# Nanobody edits against a bacterial ParE-like toxin domain-containing protein

Target sequence: MKIARTRSFKKEYEKLEVMMRDAVDKKLILLLKNSRHPSLRFKKVKGHAGIWEISITMHYRLLLLIEDNCYTMLRIGTHDILNKI

Starting nanobody (both chains are numbered sequentially): DVQLVESGGGSVQAGGSLRLSCAASGKTFSIITMGWFRQAPGKEREGVAAGDRSDGDTYYADSVKGRFTVSLDNAENTVYLQMNSLKPEDTALYYCAASRIFSGLWNRREAYDYWGQGTQVTVSS

The two are predicted to dock like this:
Amino acid sequence: MKIARTRSFKKEYEKLEVMMRDAVDKKLILLLKNSRHPSLRFKKVKGHAGIWEISITMHYRLLLLIEDNCYTMLRIGTHDILNKI
Amino acid sequence: DVQLVESGGGSVQAGGSLRLSCAASGKTFSIITMGWFRQAPGKEREGVAAGDRSDGDTYYADSVKGRFTVSLDNAENTVYLQMNSLKPEDTALYYCAASRIFSGLWNRREAYDYWGQGTQVTVSS
């Protein structure tokens, strides 16, 4: 699996504090190693075909698109990002 | 499944220049970030510079800004480190590293999946 990102994701990620960026990176490494790991809480986003969610922390979520061999990082933020899509 | 081979290390006098190269081979399509770390004796390995293949962005440690330039040749799967105005403090074993993820923590070794063997840089006063 390959990873890509949108400009929105890059901008949101760069605004995160250092410890949150570290948490994101660790979860992306885990996603590449074992996409079924329970801590990811990997699930489909209702009403948005092809969009998936993983949990970074209790409050932070990452939205991604899954295409052939590619995870595209779409958004990163608190629960509120689910309301903006 | 990815091999990294550094070259270009050596000895120079203070104020001199060196150019390091790191060639990647194997399953290189998945590599997004390539970077350079260094470790002096008795010190922790520290991030020096990195480049993102997807957008061309580059990152530098404050101690090397303006003196070092990282560049990427995606066609050759190679990252370079041009080191100018070298100081004795730059003396270290320099490692190439590569990552399958984007890293806003480009200077954190945990973000990198693949590592080279290192190439020695020695700067005499």
């Amino acid at each position: 699996m390959k990873i890509a990102r949108t400009r929105s994701f890059k901008k949101e990620y760069e605004k995160l504090e250092v410890m949150m960026r570290d948490a994101v990176d660790k979860k992306l490494i885990l996603l590449l190693k074992n996409s079924r790991h329970p801590s990811l809480r990997f699930k489909k986003v209702k009403g948005h075909a092809g969009i998936w969610e993983i949990s970074i922390t209790m409050h932070y979520r990452l939205l991604l698109l899954i295409e052939d061999n590619c995870y595209t990082m779409l958004r990163i933020g608190t629960h509120d990002i689910l309301n903006k899509i | 499944d990815v091999q990294l081979v550094e070259s270009g290390g050596g000895s120079v006098q203070a104020g001199g220049s060196l150019r390091l190269s790191c060639a990647a081979s194997g399953k290189t399509f998945s590599i997004i970030t390539m970077g350079w770390f260094r470790q002096a004796p008795g010190k922790e390995r520290e991030g020096v510079a990195a480049g993102d293949r997807s957008d061309g962005d580059t990152y530098y440690a404050d101690s090397v800004k303006g003196r070092f330039t990282v560049s990427l040749d995606n066609a050759e799967n190679t990252v370079y480190l041009q080191m100018n105005s070298l100081k004795p403090e730059d003396t270290a074993l320099y490692y190439c590293a590569a990552s399958r993820i984007f890293s806003g923590l480009w200077n954190r070794r945990e973000a990198y999946d693949y590592w080279g063997q290192g190439t020695q840089v020695t700067v005499s006063s």

All structures and binding outcomes here come from prediction rather than measurement.

## G104D

The first mutant puts aspartate in place of a CDR3 glycine. The starting nanobody has no reliable modelled position on the target, so the contacts of G104 are unknown.

With G104D, the binder is predicted to grip the target worse. The mutant cannot be placed reliably either, which leaves no contacts to explain the loss. The starting sequence remains the working design.

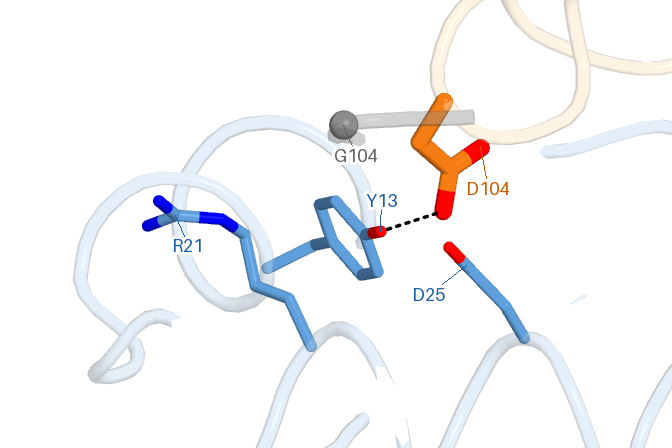
G104D near target Y13, R21 and D25, with the old side chain in gray, the new one in orange and target residues in blue. Throughout, dashed lines are the polar contacts of just the one model drawn; some don't hold up in repeat predictions, and the text doesn't count them.

## W106F

This edit swaps a CDR3 tryptophan, whose contacts are also unknown, for the smaller phenylalanine.

The W106F form is predicted to grip the target far more tightly, and it becomes the working design. The binder now settles into a defined pose, yet F106 makes no consistent contact with the target. The benefit may be indirect, perhaps through the shape of CDR3.

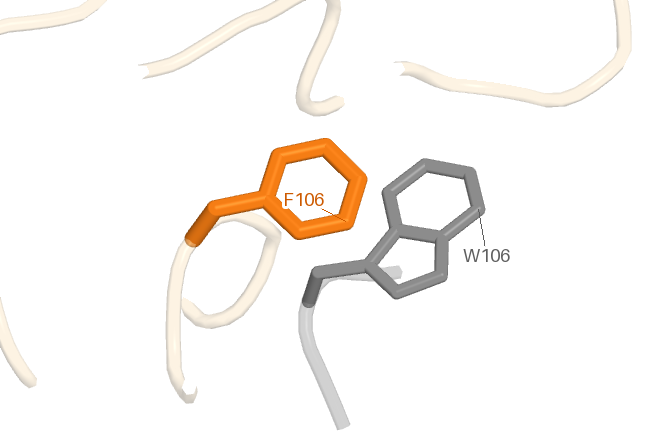
W106F, with no target residue close enough to be drawn.

## D55H

Binder D55, in CDR2, forms a salt bridge with target R5.

Introduced into the working design, D55H produces a large loss in predicted binding and is dropped. The mutant has no dependable pose. Histidine is mostly neutral, so the likely cost is the negative charge that paired with the arginine.

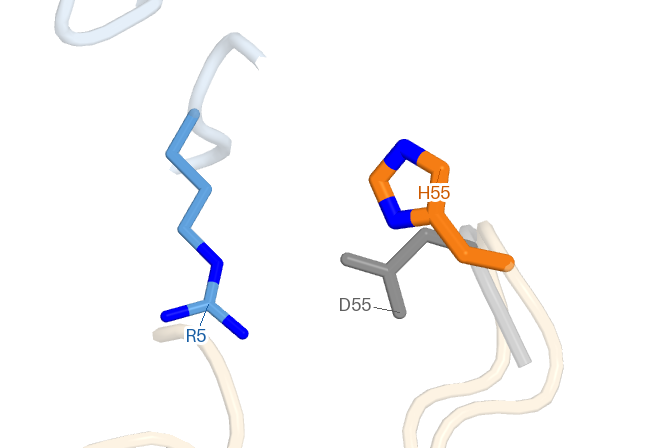
D55H laid onto the earlier design's pose, beside target R5.

## I32Y

Binder I32, in CDR1, rests against target K2, I3 and A4, on the strand at the start of the chain.

With I32Y, the predicted grip is far worse, so isoleucine stays. The model no longer places the binder with confidence. A compact nonpolar side chain probably fits this strand better than a long ring tipped with a hydroxyl.

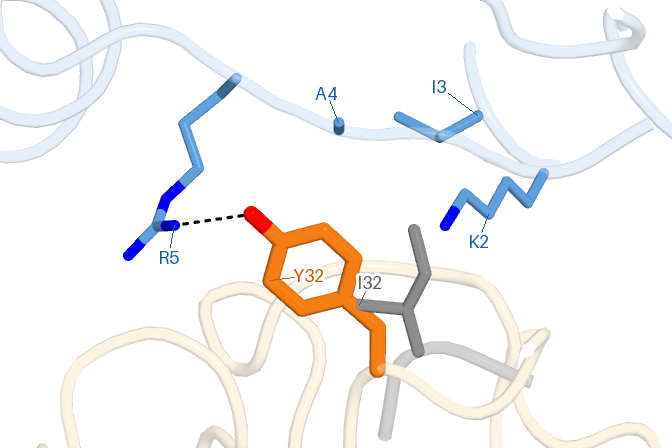
I32Y with target K2, I3, A4 and R5.

## G104S and R108Q

Both edits are in CDR3. G104 only grazes target R5 and Y13, while R108 forms salt bridges with target D22 and D25 and lies against the latter.

The double mutant is predicted to hold the target far less tightly, and neither edit is kept. S104 just brushes Y13, and Q108 makes no lasting contact. Binder I32 also loses target I3 and A4, and binder D52 replaces D57 as a partner of R5. Removing the positive charge opposite two aspartates is a plausible cause, though this mutant alone cannot separate the edits.

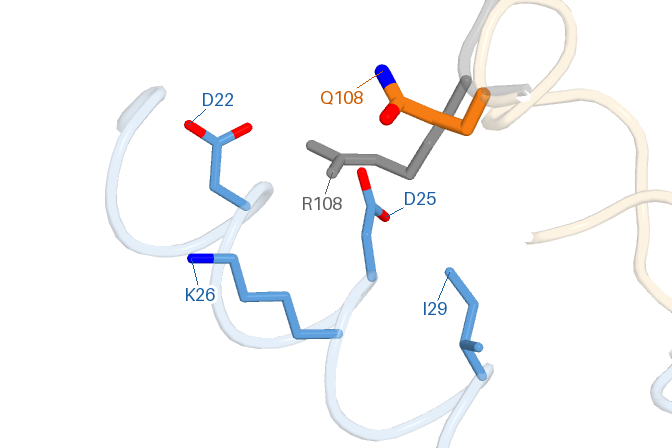
R108Q with target D22, D25, K26 and I29.

## F102T

Binder F102, in CDR3, sets its ring among target I3, A4, R5, F9 and L28. Its backbone also hydrogen-bonds to the backbone of I3.

F102T produces a large drop in predicted binding, so phenylalanine stays. T102 keeps the backbone bond and the contact with R5, to which it adds a hydrogen bond. It loses the packing against I3, A4, F9 and L28, and binder I32 slips off I3. A small polar side chain apparently cannot replace the ring on this largely hydrophobic patch.

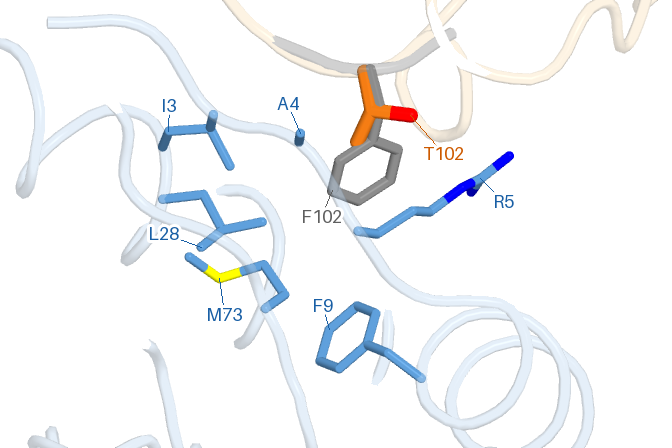
F102T with target I3, A4, R5, F9, L28 and M73.

## A111M

Binder A111, toward the end of CDR3, touches the helix residue I29 on the target.

With A111M, the binder is expected to grip far worse, and the edit is discarded. Methionine reaches target D25 as well as I29, while binder D52, D55 and I101 gain contacts with target R5, K10 and L28, respectively. However, binder R108 stops lying against D25, I32 loses I3, and D57 loses its salt bridge with R5. The longer side chain may crowd R108 and shift the binder, so extra contacts need not mean a better fit.

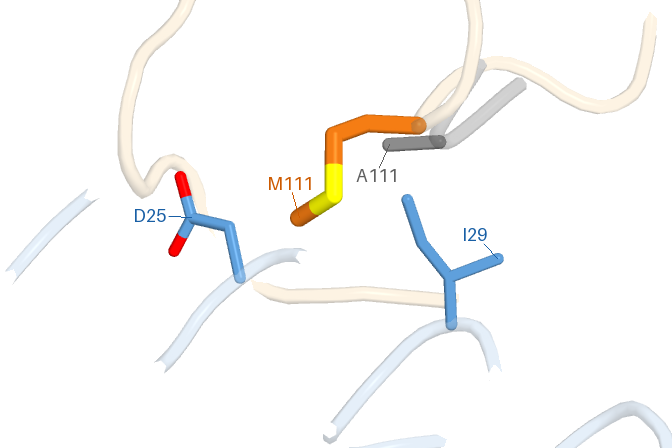
A111M with target D25 and I29.

## S30Q

Binder S30, in CDR1, makes only glancing contact with target K2.

The S30Q form grips far less tightly in the prediction, so serine is retained. No trustworthy pose emerges. Glutamine may need more room than is available, but such a light original contact does not explain so large a loss.

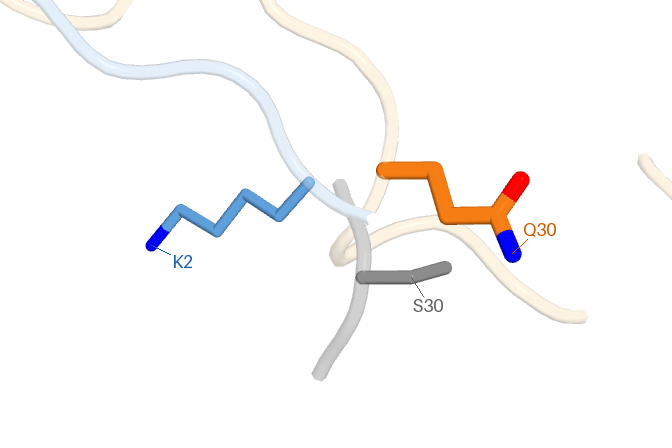
S30Q beside target K2.

## R100Y and F102N

Binder R100, in CDR3, lies along target K2 and L32, and F102 covers the patch around target F9 and L28. Both make backbone hydrogen bonds to target I3.

Together, R100Y and F102N produce a large loss in modelled binding and are dropped. The binder's position becomes uncertain. As with threonine, a small polar residue at 102 probably leaves the hydrophobic patch poorly covered, but either edit could be responsible.

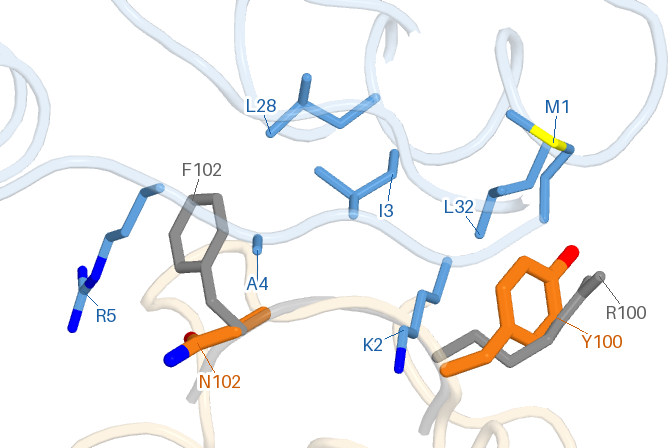
F102N and R100Y laid onto the earlier design's pose, with target M1, K2, I3, A4, R5, L28 and L32.

## G104S

Here serine is the only edit, replacing the glycine that skims target R5 and Y13.

With G104S, the predicted grip is about the same, and the working design is unchanged. S104 hydrogen-bonds to target R21, and binder D52 and D55 gain salt bridges with R5 and K10, respectively. Against that, binder I32 loses target K2 and A4, while D57 leaves R5 and sits near the like-charged target E14. These shifts seem to cancel. Since serine is tolerated alone, R108Q is the likelier cause of the loss when the two are combined.

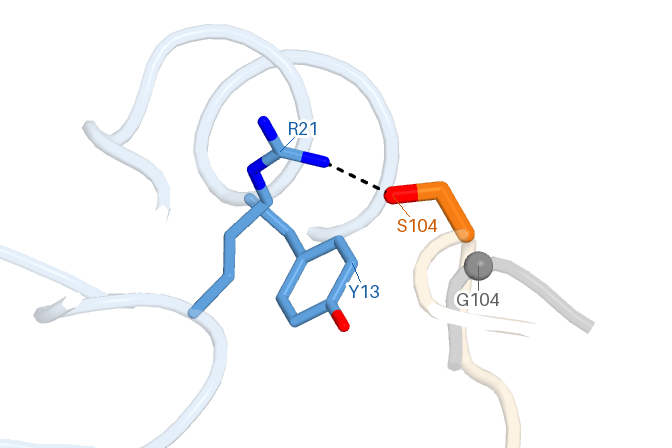
G104S with target Y13 and R21, the old binder laid onto the new pose.

## G104R

The same glycine, with its faint contacts to target R5 and Y13, now becomes arginine.

The G104R form is predicted to grip far less tightly and is set aside. It has no settled pose. A long, positive side chain would probably be crowded here and repelled by target R5, problems that a small, neutral serine avoids.

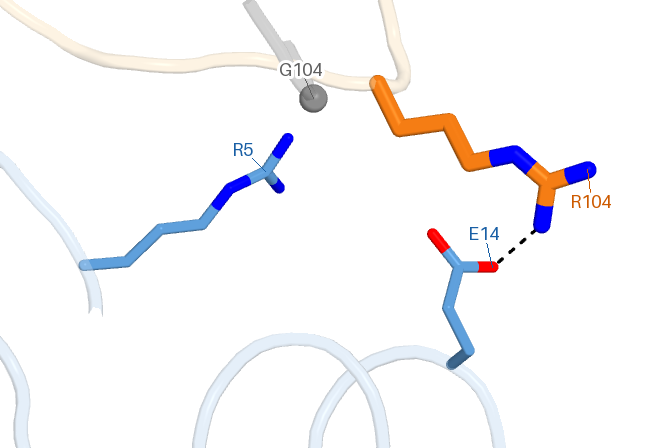
G104R with target R5 and E14.

## I101G

Binder I101, in CDR3, nestles against target I3, I29 and L32, spanning the strand and a helix.

I101G produces a large loss in computed binding, so isoleucine stays. The mutant cannot be positioned reliably. Glycine removes the whole hydrophobic side chain and may also loosen the loop between R100 and F102, the two binder residues that bond to the target's backbone.

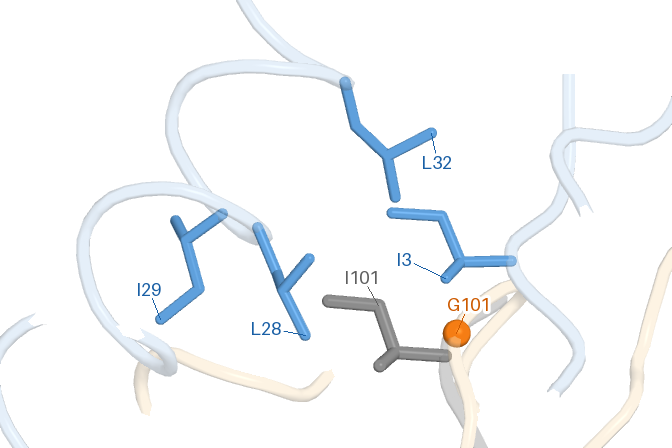
I101G laid onto the earlier design's pose, with target I3, L28, I29 and L32.

## R100F

This mutant changes binder R100 alone, the residue that runs along target K2 and L32 and shares a backbone hydrogen bond with I3.

With R100F, the predicted grip is far worse, and arginine is kept. Again the pose is unresolved. Both mutants with a ring at 100 fare badly, suggesting that arginine's long, flexible chain fits where a rigid aromatic does not.

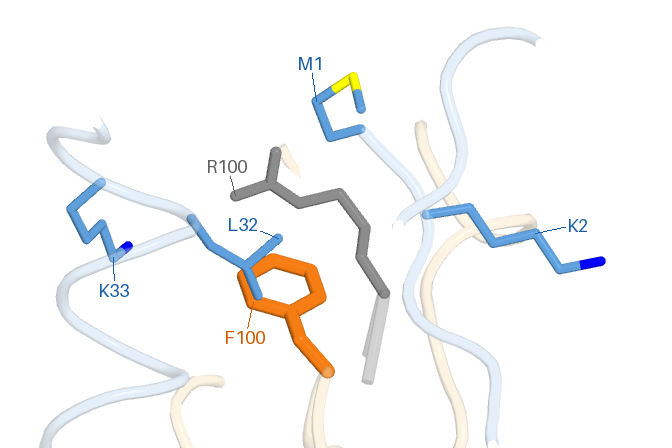
R100F with target M1, K2, L32 and K33.

## I32K

Lysine replaces the CDR1 isoleucine that sits against target K2, I3 and A4.

The I32K form is expected to hold the target far less tightly and is not kept. The model finds no convincing placement. Lysine would bring a positive charge close to target K2, and like tyrosine it is longer and more polar than isoleucine. Both results point to a preference for compact, nonpolar packing.

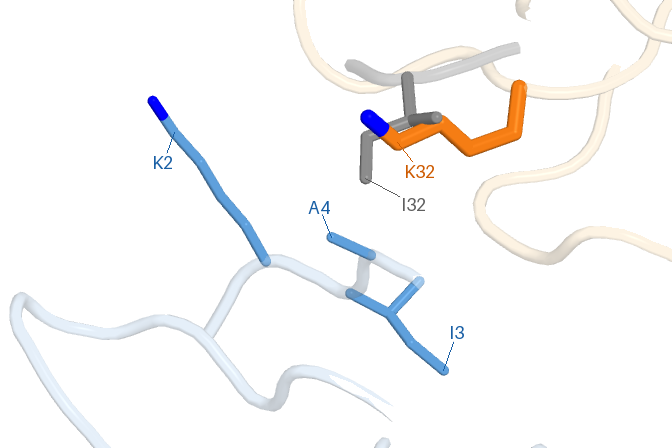
I32K with target K2, I3 and A4.

## G104D with F106 in place

Aspartate is tried at 104 again, now in the design carrying W106F, where the glycine lightly touches target R5 and Y13.

This time G104D produces a gain in predicted binding, and it joins the working design. D104 forms salt bridges with target R5 and K10 and lies against Y13. Binder Y59 moves its hydrogen bond from R5 to K10. The new charge pairs probably outweigh the repulsion from nearby target E14, which fits serine being neutral and arginine harmful here. The same edit fares worse in the starting sequence, so its value seems to depend on the pose obtained with F106.

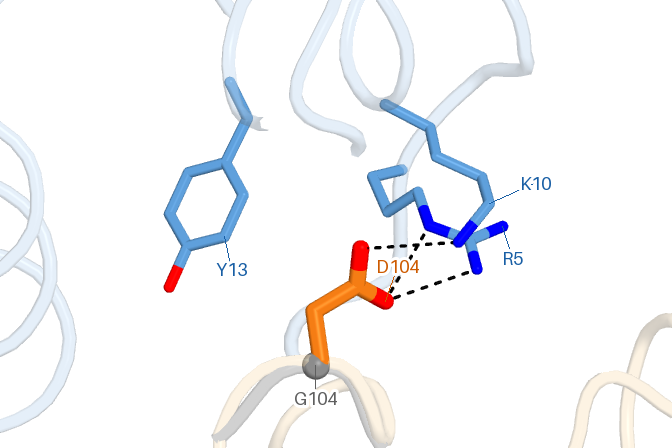
G104D with target R5, K10 and Y13.

## D52S

Binder D52, in CDR2, has only a marginal contact with target R5.

With D52S, the modelled grip is far worse, so aspartate stays. S52 has no persistent target contact. Binder D57 loses its salt bridge with R5 and sits near target E14, I32 loses A4, and F29 loses a backbone hydrogen bond to K2. New contacts from binder D55 to K10 and from I101 to L28 evidently do not compensate. D52 may help organize CDR2 or add to the negative charge around R5.

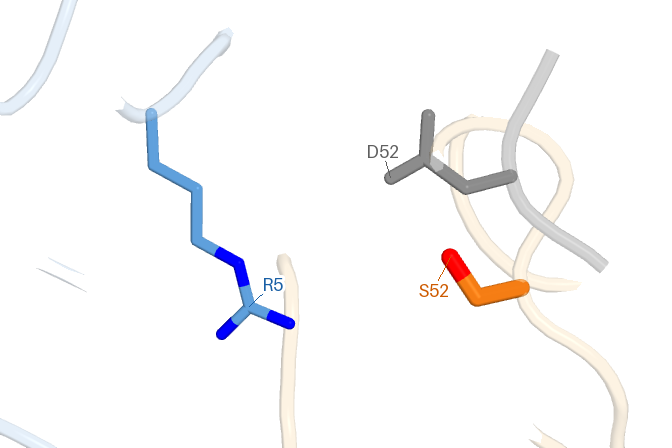
D52S beside target R5.

## S54D and S103A

Neither binder S54, in CDR2, nor S103, in CDR3, contacts the target consistently.

The form carrying S54D and S103A is predicted to grip more tightly, and both edits are kept. D54 just reaches target K2 and A4, while A103 still has no stable contact. Binder Y59 regains its hydrogen bond to R5 and I101 picks up L28, although F29 loses its backbone bond to K2. Extra negative charge may suit this basic strand, or alanine may help shape CDR3, but neither edit is tested alone.

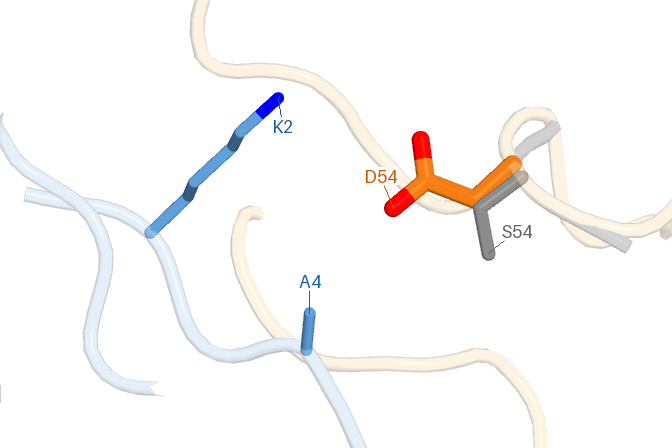
S54D with target K2 and A4.

## The best design and what the target wants

The best design carries S54D, S103A, G104D and W106F. It has a confidently modelled interface and is predicted to bind far better than the starting nanobody.

Final sequence: DVQLVESGGGSVQAGGSLRLSCAASGKTFSIITMGWFRQAPGKEREGVAAGDRDDGDTYYADSVKGRFTVSLDNAENTVYLQMNSLKPEDTALYYCAASRIFADLFNRREAYDYWGQGTQVTVSS

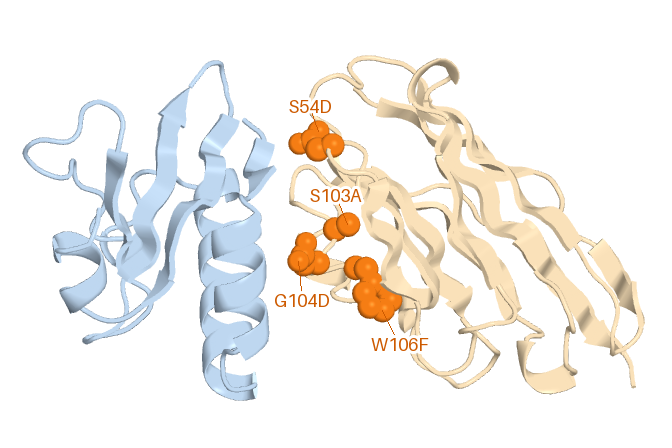
The whole final complex, with the target in pale blue, the binder in pale orange and the side chains that differ from the start as orange spheres.

The predictions favor a CDR3 that pairs with the target's first strand, through backbone hydrogen bonds from binder R100 and F102 to target I3. Around these bonds they favor hydrophobic packing: an aromatic ring at 102 against target F9 and L28, isoleucine at 101 against I3, L28, I29 and L32, and a compact isoleucine at 32 against K2, I3 and A4. Position 100 does best with its flexible arginine, and 111 with a small alanine beside target I29.

They also favor complementary charge on two patches. Target R5 and K10 are met by binder D55, D57 and D104, with hydrogen bonds from Y59 and probably support from D52. Target D22 and D25 are met by binder R108, with L105 also resting against D25. Away from direct contact, phenylalanine is strongly preferred to tryptophan at 106.

The edits to avoid, going by these predictions, are those that shrink 101 or 102, put a ring at 100, or lengthen 30, 32 or 111. The same goes for removing the acids at 52 or 55, placing a positive charge at 104, and probably neutralizing 108.